Side-chain replacements in an antibody Fv against MobC

The target was molybdopterin-guanine dinucleotide biosynthesis protein MobC from Enterobacterales.

Target sequence (residues named without a prefix): MCLNHGTIKISLWGITSDGLAVVLTLDDKIFPARFEPSKITGWTLEHHLDNQAARLILEKKGASGWINGDRASFLSQFQVKHRPDGLLTLPDGNVIAIETERRLKTRARYQSIIASHLLARTRKQWIYVFYVVPDPQKKRALELLFDSIRHVIINHQHIQLEARHRNVFRIYTLAELERIELENYS

Starting Fv (heavy chain H: and light chain L:, each numbered sequentially): VH: EVQLVESGGGLVQPGRSLRLSCTASGFTIRDHYMSWVRQAPGKGLEWVAEITHELGIDHTEYAESVKGRFTISRDDSKSIVYLQMNSLRTEDTALYYCTRDNWLYPDSSSSSSDYEAVWGKGTTVTVSS VL: DIQMTQSPSSVSASVGDRVTITCRASQSVLFGLNWYQQKPGKAPKLLIYAASNLYSGVPSRFSGSGSGTDFTLTISSLQPEDFASYFCQQYLYAPYTFGGGTKVEME

In silico complex, binder last:
């Protein structure tokens, strides 16, 4: 059901037409069944809007094949400890994970998330992780935090991270995301 | 020049063991996904096993038909990938290829040859009485 | 294990013909699909990676398309050197299974 004046009646049924991406973050069949209206807060809604905005921006640049990370089947399909907000396939056929962040997590939480993403990459599930943040201050804060994470813990071992592991994580504001050119590996 | 040269094939009786070797040159095997793929005479390709090193450990995967009998390993100092084949069966008869995958951490410091998929010429294993 | 069903198993064609080969996965592999060419007595050569990307040095008459479960390799105008066997392989989920192959033969 489309909402006129979308922002007024956004109950995840969407702001449509020429606005930001359709606000349906999930399949209608799945989302209504798993979604409790009492759990929607302003920041939860803003997270979903940012996620769909990132999706739309990248789709306009030729990305395709969106998979919502919030789907119940995601964990059974990819066998990961941390599910991203979504997956997209770039024009060159490479799959990327999308993470939208409005509030930074703890260092320990990011260590766990980084390990999960790098293991998923080792299994060829996706090649990069695009972190999308609302403003340049959060971008700088997240970059400093990721730069400070020099190891992860896997199977009770401290594993030193290298520059190549850090390069998997690309951090953009929404504005920057609109200006990037999707790169080829050659 | 990037090259893979397989060796160690031969004629063996069912139930016996063989170890195949894949000698790599022109690149660092530790940084790549290395695999064995086999092809029975007159048949198609069958992926057998893969090894890569990431996050401080070796990651290995096996085809179900060989799991528990075959072990992939590597010696980085000698630039050799091994396939230890135990409890061989007649259906293991094939030409065994060593391969380097084109999957890698892409960055500006990697040469274009690091993204090249590479196959050896293969070594023949015949399992018969 | 993901089954990869490739068709046809063989095709007879003449130089200049358009050849289409299909590959179906038993479950979605997204874009995680390679196409290989193999000539008799030779190792396979990668043609297409990630379903549609032409590997370096491969002629532009080869193209790949599809995603999810259904994939197609097309040779737009067959050349004498294109008579060979062709294999698809999915690489999203281990074991990284191959299709059964398609032999392209001179008519």
């Amino acid at each position: 059901m489309c909402l006129n004046h979308g922002t007024i009646k956004i109950s995840l049924w969407g702001i449509t037409s020429d606005g930001l991406a359709v606000v349906l973050t999930l399949d209608d069949k799945i989302f209504p069944a798993r979604f409790e209206p009492s759990k929607i807060t302003g920041w939860t809604l803003e997270h979903h809007l940012d996620n769909q905005a990132a999706r739309l921006i990248l789709e306009k640049k030729g990305a395709s094949g969106w998979i919502n990370g919030d789907r119940a089947s995601f964990l059974s399909q990819f066998q990961v400890k941390h599910r991203p907000d979504g997956l997209l396939t770039l024009p060159d056929g490479n799959v990327i994970a999308i993470e939208t962040e409005r509030r930074l997590k703890t260092r320990a939480r990011y260590q766990s998330i980084i390990a999960s993403h790098l293991l998923a990459r080792t299994r060829k599930q996706w090649i990069y992780v695009f972190y999308v943040v609302p403003d340049p201050q959060k971008k700088r804060a997240l970059e400093l935090l990721f730069d400070s994470i020099r190891h992860v813990i896997i199977n009770h071992q401290h594993i030193q991270l290298e520059a190549r592991h850090r390069n998997v994580f690309r951090i953009y504001t929404l504005a920057e995301l609109e200006r990037i050119e999707l790169e080829n590996y050659s | 020049e990037v090259q893979l040269v397989e060796s160690g094939g031969g004629l063996v009786q069912p139930g016996r063991s063989l170890r195949l070797s894949c000698t790599a040159s022109g690149f660092t095997i530790r940084d790549h996904y290395m695999s064995w793929v086999r092809q029975a005479p007159g048949k198609g390709l069958e992926w057998v096993a893969e090894i890569t090193h990431e996050l401080g450990i070796d990651h290995t995967e096996y085809a179900e038909s060989v799991k528990g009998r075959f072990t992939i390993s590597r010696d980085d100092s000698k630039s050799i990938v091994y396939l230890q084949m135990n409890s061989l069966r007649t259906e293991d008869t094939a030409l065994y290829y060593c391969t380097r995958d084109n999957w890698l951490y892409p960055d500006s410091s990697s040469s274009s040859s690091d993204y090249e998929a590479v196959w050896g010429k293969g070594t023949t294993v015949t399992v018969s009485s | 294990d993901i089954q990869m069903t490739q068709s046809p198993s063989s095709v007879s064609a003449s130089v200049g013909d358009r050849v289409t080969i299909t590959c179906r996965a038993s479950q979605s592999v997204l874009f995680g699909l390679n196409w290989y060419q193999q000539k008799p007595g030779k190792a396979p050569k990668l043609l297409i990676y990630a379903a549609s990307n032409l590997y370096s040095g491969v002629p532009s008459r080869f193209s790949g398309s599809g995603s999810g479960t259904d994939f197609t390799l097309t040779i737009s105008s067959l050349q004498p050197e294109d008579f060979a066997s062709y294999f698809c392989q999915q690489y999203l989920y281990a074991p990284y299974t191959f299709g059964g192959g398609t032999k392209v033969e001179m008519e």

All structures and binding effects here were predicted by computation, and none was measured.

Trial 1 combined H:Y105P and H:D107E in CDR-H3 of the starting design. H:Tyr105 lay against the target's Arg121, Arg164, His165 and Val168, while H:Asp107 only grazed Arg164 and Asn167. Predicted affinity decreased sharply, and the variant could not be placed reliably on the target. Proline removes the aromatic ring and restricts the backbone, a plausible cause, although the longer acid may have contributed.

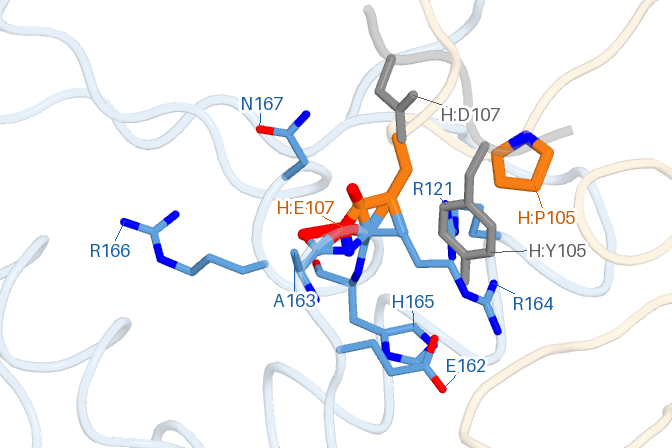
H:Y105P and H:D107E near Arg121, Arg164 and His165, with old side chains gray, new ones orange and target residues blue. Dashes in these pictures mark polar contacts in a single prediction; the description keeps to bonds found in a majority of the models.

Trial 2 paired H:T52G with L:F31L. H:Thr52 in CDR-H2 had marginal contact with Thr122, and L:Phe31 in CDR-L1 rested on Thr89. The result was a large predicted loss, with no dependable model of the complex. Glycine may have loosened its loop, or leucine may have fitted poorly beside Thr89.

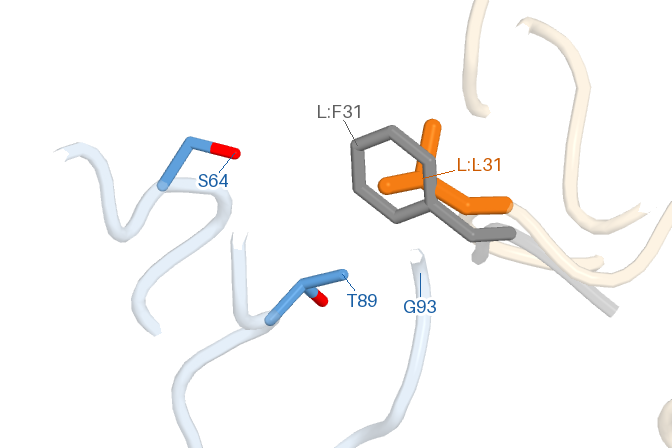
L:F31L beside Ser64, Thr89 and Gly93.

Trial 3 made H:Y33L and H:Y105H. H:Tyr33 in CDR-H1 hydrogen-bonded to the Thr122 backbone and leaned on Thr122 and Lys124, while H:Tyr105 covered the helical patch around Arg121 and His165. Computed binding went down steeply, and the binding geometry became uncertain. Leucine lacks a hydrogen-bonding side chain and histidine offers a smaller, more polar ring, so either could have been responsible.

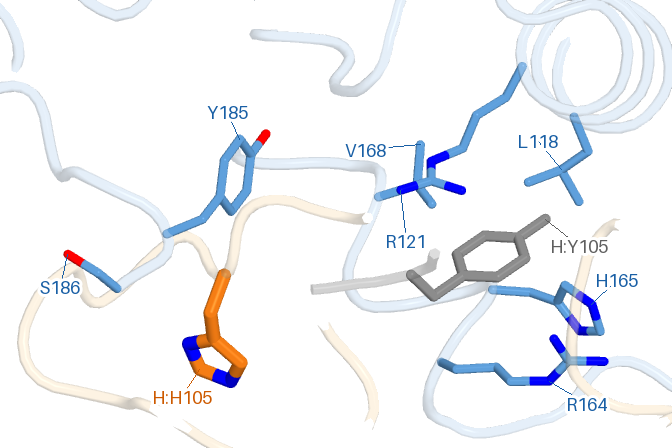
H:Y105H laid onto the earlier design's pose, near Arg121, Arg164, His165 and Val168.

Trial 4 put H:Y33W and H:Y105R in place of the same tyrosines, which faced Thr122 and the Arg121 patch respectively. This pair was expected to reduce affinity greatly, and no trustworthy pose emerged. Tryptophan may have been too bulky, and arginine would have brought positive charge directly against Arg121 and Arg164.

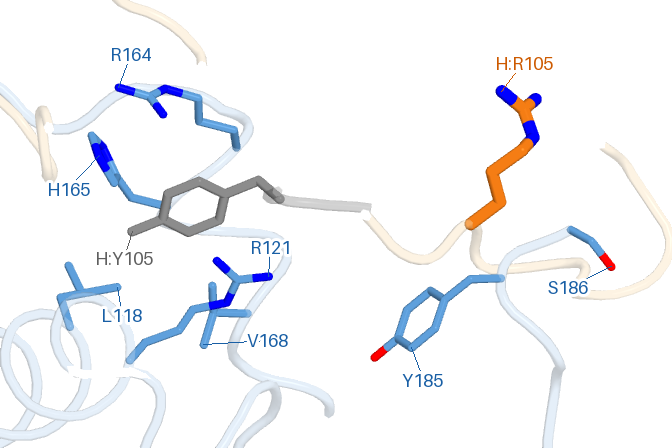
H:Y105R superimposed on the earlier design's pose, with Arg121, Arg164 and His165.

Trial 5 introduced H:D101Y and H:P106I. H:Asp101 formed a salt bridge with Lys124, and the backbone of H:Pro106 hydrogen-bonded to Tyr128. A large predicted loss followed, without a reliable complex to inspect. The pair removed both a charge partner for the lysine and a constraint on the shape of CDR-H3, either of which might have mattered.

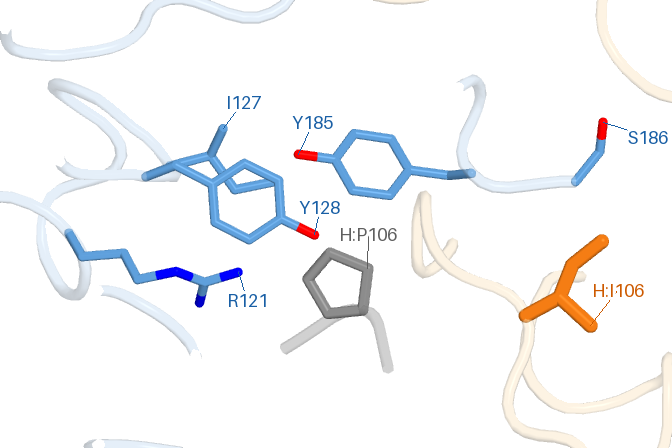
H:P106I laid onto the earlier design's pose, near Arg121, Ile127 and Tyr128.

Trial 6 joined H:G56W to H:L104D. H:Gly56 just brushed Ile159, and H:Leu104 made a hydrogen bond to Arg121 through its own backbone. Predicted affinity decreased, and the new contacts could not be established. A large ring might not have fitted where glycine sat, and aspartate might have disturbed CDR-H3 despite the nearby positive charge.

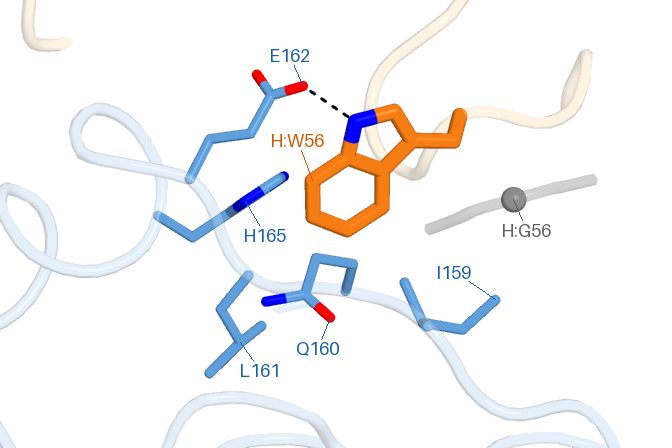
H:G56W beside Ile159, Leu161 and His165.

Trial 7 tested H:W103M with H:Y105M. H:Trp103 hydrogen-bonded to the Arg121 backbone and lay against Lys124 and Ile127, while H:Tyr105 met Arg121, Arg164, His165 and Val168. The replacements were expected to hurt binding badly, and they left the Fv without a well-defined position. Flexible methionines probably substituted poorly for flat rings at one or both sites.

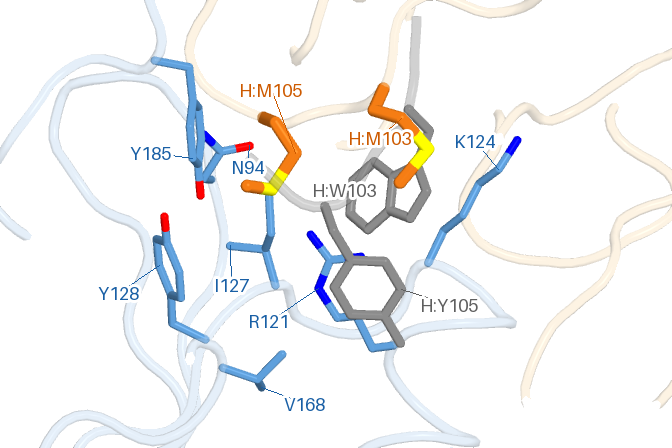
H:W103M and H:Y105M overlaid on the earlier design's pose, with Arg121, Lys124, Ile127 and Val168.

Trial 8 made the single replacement L:F31Y, adding a hydroxyl to the ring that rested on Thr89. Computed binding was essentially unchanged, so the starting design remained the running best. L:Tyr31 kept Thr89, reached Gly93 and hydrogen-bonded to Ser64, while H:Leu55 lost contact with His165. These changes may have offset one another.

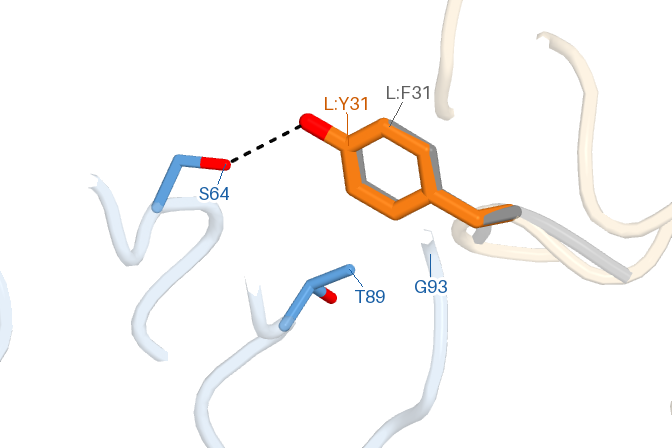
L:F31Y with Ser64, Thr89 and Gly93.

Trial 9 applied H:P106V to the proline whose backbone bonded to Tyr128. Predicted affinity decreased greatly, and no convincing bound arrangement was found. Valine is similar in size and still has a backbone carbonyl, which suggested that the proline ring mattered for shaping the loop. The same effect could have operated in trial 5.

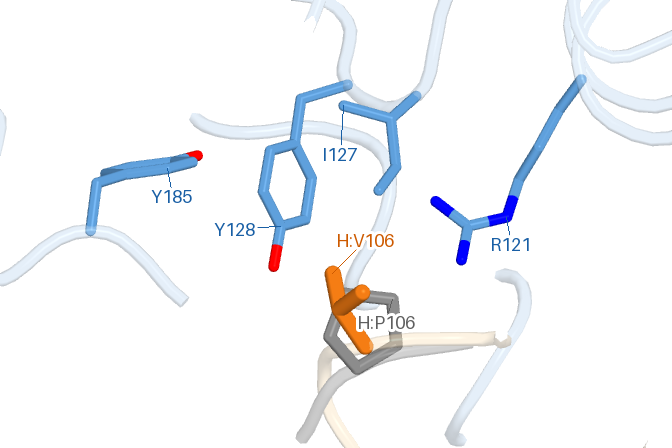
H:P106V near Arg121, Ile127 and Tyr128.

Trial 10 made H:S108R at a CDR-H3 serine that had no consistent contact with the target. It gave a large predicted gain and became the running best. H:Arg108 sat close to Arg164, a pairing of like charges that did not itself explain the result. Elsewhere, H:Glu54 and H:Asp107 gained salt bridges to Arg121, and H:Tyr105 now hydrogen-bonded to the Arg121 backbone and lay against Arg121 and Ile127. In the light chain, L:Leu30 left Phe78, L:Ala50 left Gly93, and L:Tyr93 lost its bond to the Gln77 backbone. The benefit probably came indirectly, from a shifted interface with better charge pairing around Arg121.

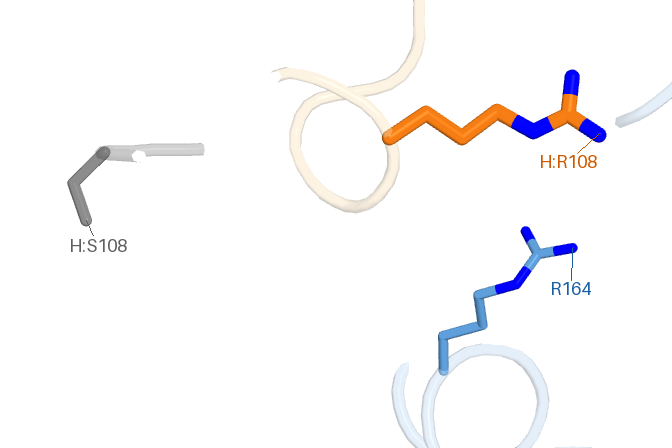
H:S108R beside Arg164, with the old binder laid onto the new pose.

Trial 11 added H:Y33A and H:Y105E to the design carrying H:Arg108. H:Tyr33 bonded to the Thr122 backbone and touched Lys124, and H:Tyr105 engaged Arg121 and Ile127. Computed binding went far down, with no reliable pose. Although glutamate might seem suited to this basic surface, its charge apparently could not make up for removing both rings.

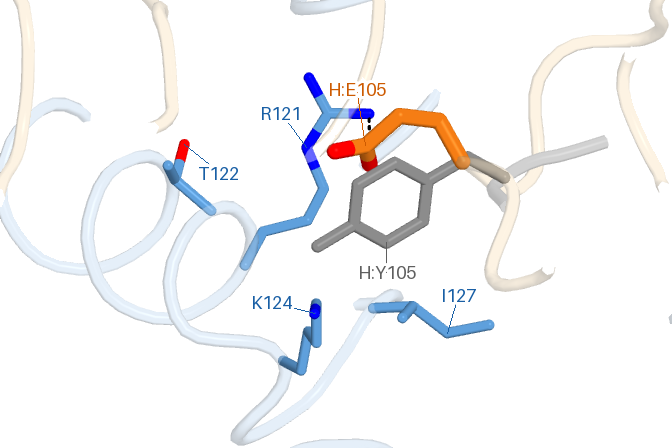
H:Y105E among Arg121, Thr122, Lys124 and Ile127.

Trial 12 combined H:Y33H and H:D101I. Both old residues met Lys124, the tyrosine by packing and the aspartate through a salt bridge. The pair was expected to reduce affinity severely, and the complex could not be modelled with confidence. Isoleucine cannot balance the lysine's charge, and histidine may have been too short to keep tyrosine's bond to Thr122.

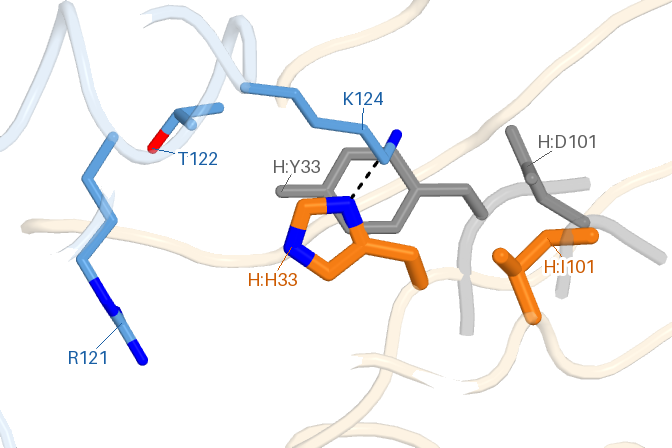
H:Y33H and H:D101I around Arg121, Thr122 and Lys124.

Trial 13 tested L:L30Y, where the leucine nestled against Ile67 and Val95. The predicted loss was large. L:Tyr30 kept Ile67 but not Val95, and the salt bridges from H:Glu54 and H:Asp107 to Arg121 disappeared. Meanwhile H:Leu104 regained its backbone bond to Arg121, and H:Tyr105 returned to Arg164 and His165. The larger ring seemed to push the Fv back toward its starting arrangement, undoing much of the shift in trial 10.

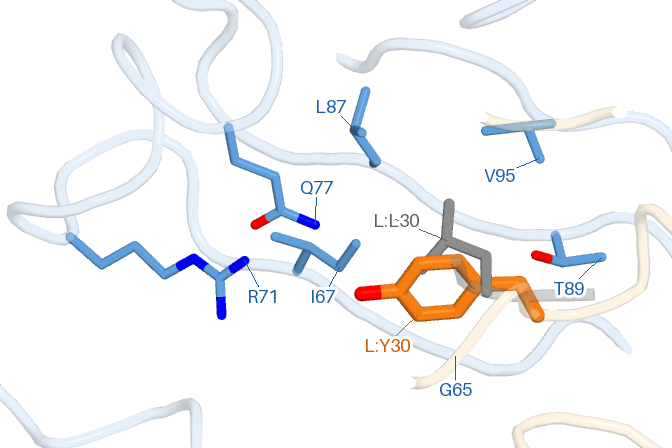
L:L30Y near Ile67, Leu87, Thr89 and Val95.

Trial 14 paired L:F31T with L:Y93F. L:Phe31 rested on Thr89, and L:Tyr93 in CDR-L3 lay against Gln77 and Phe78. Predicted affinity increased, and both replacements joined H:Arg108 in the running best. L:Thr31 hydrogen-bonded to the backbone of the target's Gly93, while L:Phe93 preserved the packing on Gln77 and Phe78. The new bond may have helped, as may shedding a hydroxyl that no longer bonded to the target, but neither replacement was tested alone.

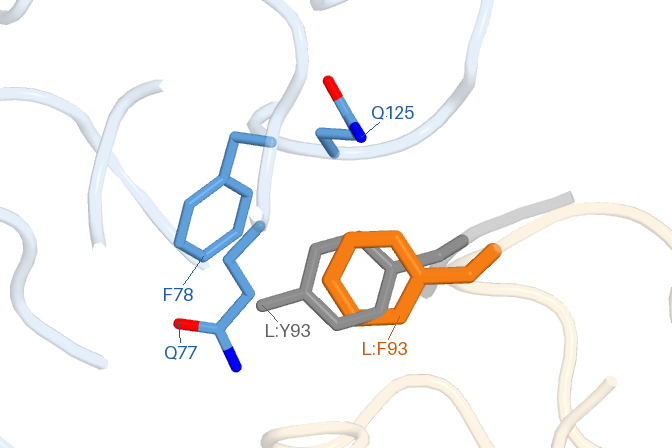
L:Y93F beside Gln77, Phe78 and Gln125.

Trial 15 made H:Y33W and H:W103Q on that design. H:Tyr33 still bonded to the Thr122 backbone, and it and H:Trp103 both touched Lys124, with the tryptophan also reaching Ile127. Computed binding went down sharply, leaving no credible pose. Enlarging one ring and removing the other may have spoiled the fit around the lysine's hydrocarbon stem.

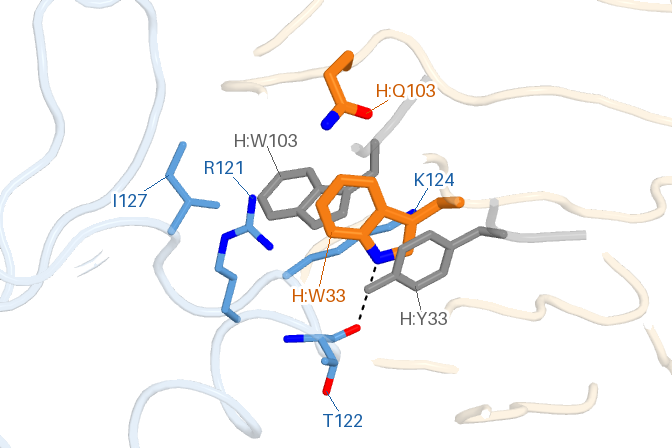
H:Y33W and H:W103Q with Thr122, Lys124 and Ile127.

Trial 16 introduced H:L55F in CDR-H2, where the leucine sat among Leu118, Ile154, Ile159 and His165. Predicted affinity held about level, and the replacement was not carried forward. H:Phe55 kept those neighbours and added Leu119, while H:Glu54 lost its packing against Thr122. This largely hydrophobic patch appeared to accept a bigger side chain without rewarding it.

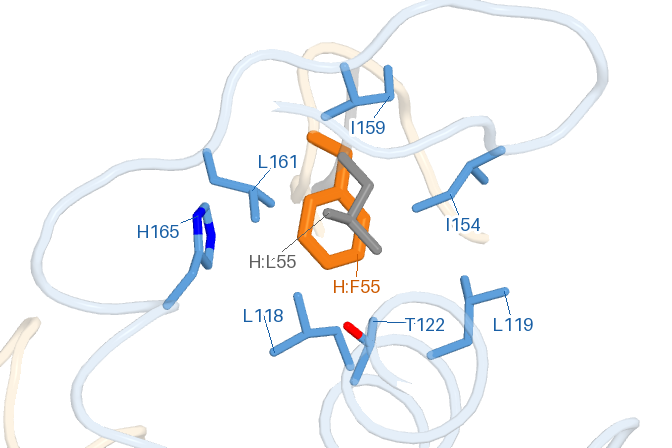
H:L55F among Leu118, Leu119, Ile154, Ile159 and His165.

Trial 17 combined H:W103Y and L:L92R. H:Trp103 contacted Lys124 and Ile127, and L:Leu92 leaned on Gln125. The pair was expected to enhance affinity and became the running best. H:Tyr103 retained Lys124 but not Ile127, L:Arg92 hydrogen-bonded to the Lys124 backbone, and L:Tyr96 newly settled against the same lysine. Fuller enclosure of Lys124 was a plausible reason, though the credit could not be divided between the replacements.

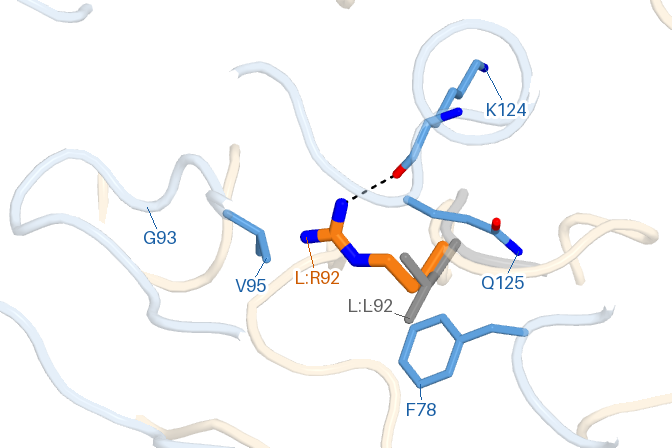
L:L92R near Phe78, Lys124 and Gln125.

The best design overall carried H:W103Y, H:S108R, L:F31T, L:L92R and L:Y93F. It showed a large predicted gain over the start, with a confidently modelled interface.

Final Fv sequence: VH: EVQLVESGGGLVQPGRSLRLSCTASGFTIRDHYMSWVRQAPGKGLEWVAEITHELGIDHTEYAESVKGRFTISRDDSKSIVYLQMNSLRTEDTALYYCTRDNYLYPDRSSSSSDYEAVWGKGTTVTVSS VL: DIQMTQSPSSVSASVGDRVTITCRASQSVLTGLNWYQQKPGKAPKLLIYAASNLYSGVPSRFSGSGSGTDFTLTISSLQPEDFASYFCQQYRFAPYTFGGGTKVEME

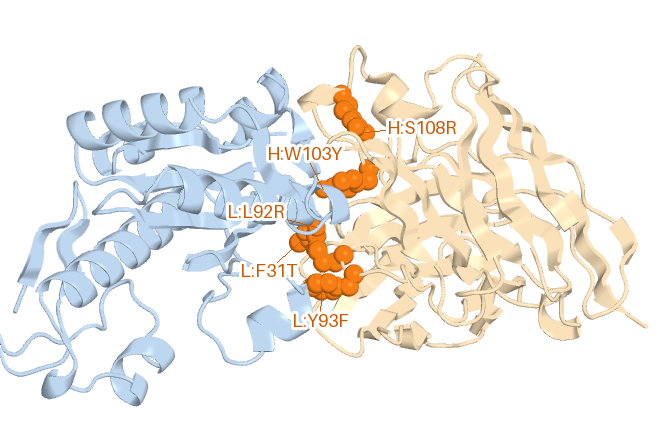
The whole final complex, with the target pale blue, the binder pale orange and side chains that differ from the start as orange spheres.

The predictions favored a binder that met the target's Arg121, Lys124 and Arg164 with acids and aromatic rings. H:Glu50 and H:Asp101 paired with Lys124, while H:Tyr33, H:Tyr103 and L:Tyr96 packed around it and L:Arg92 bonded to its backbone. H:Glu54 and H:Asp107 paired with Arg121 and Arg164, an arrangement that appeared with arginine at H:108. Tyrosines at H:33 and H:105 supplied hydrogen bonds to the target backbone, and proline at H:106 probably held CDR-H3 in shape.

Around that centre, the predictions favored moderate hydrophobic bulk: leucine or phenylalanine at H:55 for the Leu118 and Ile154 patch, leucine at L:30 for Ile67 and Val95, and phenylalanine at L:93 for Gln77 and Phe78, accompanied by threonine at L:31. The clearest things to avoid were valine at H:106 and tyrosine at L:30, each a large predicted loss alone. Every variant that replaced H:Tyr33, H:Asp101 or H:Tyr105 also lost heavily in computed binding, so the predictions favored keeping them, although each was only ever changed alongside another residue.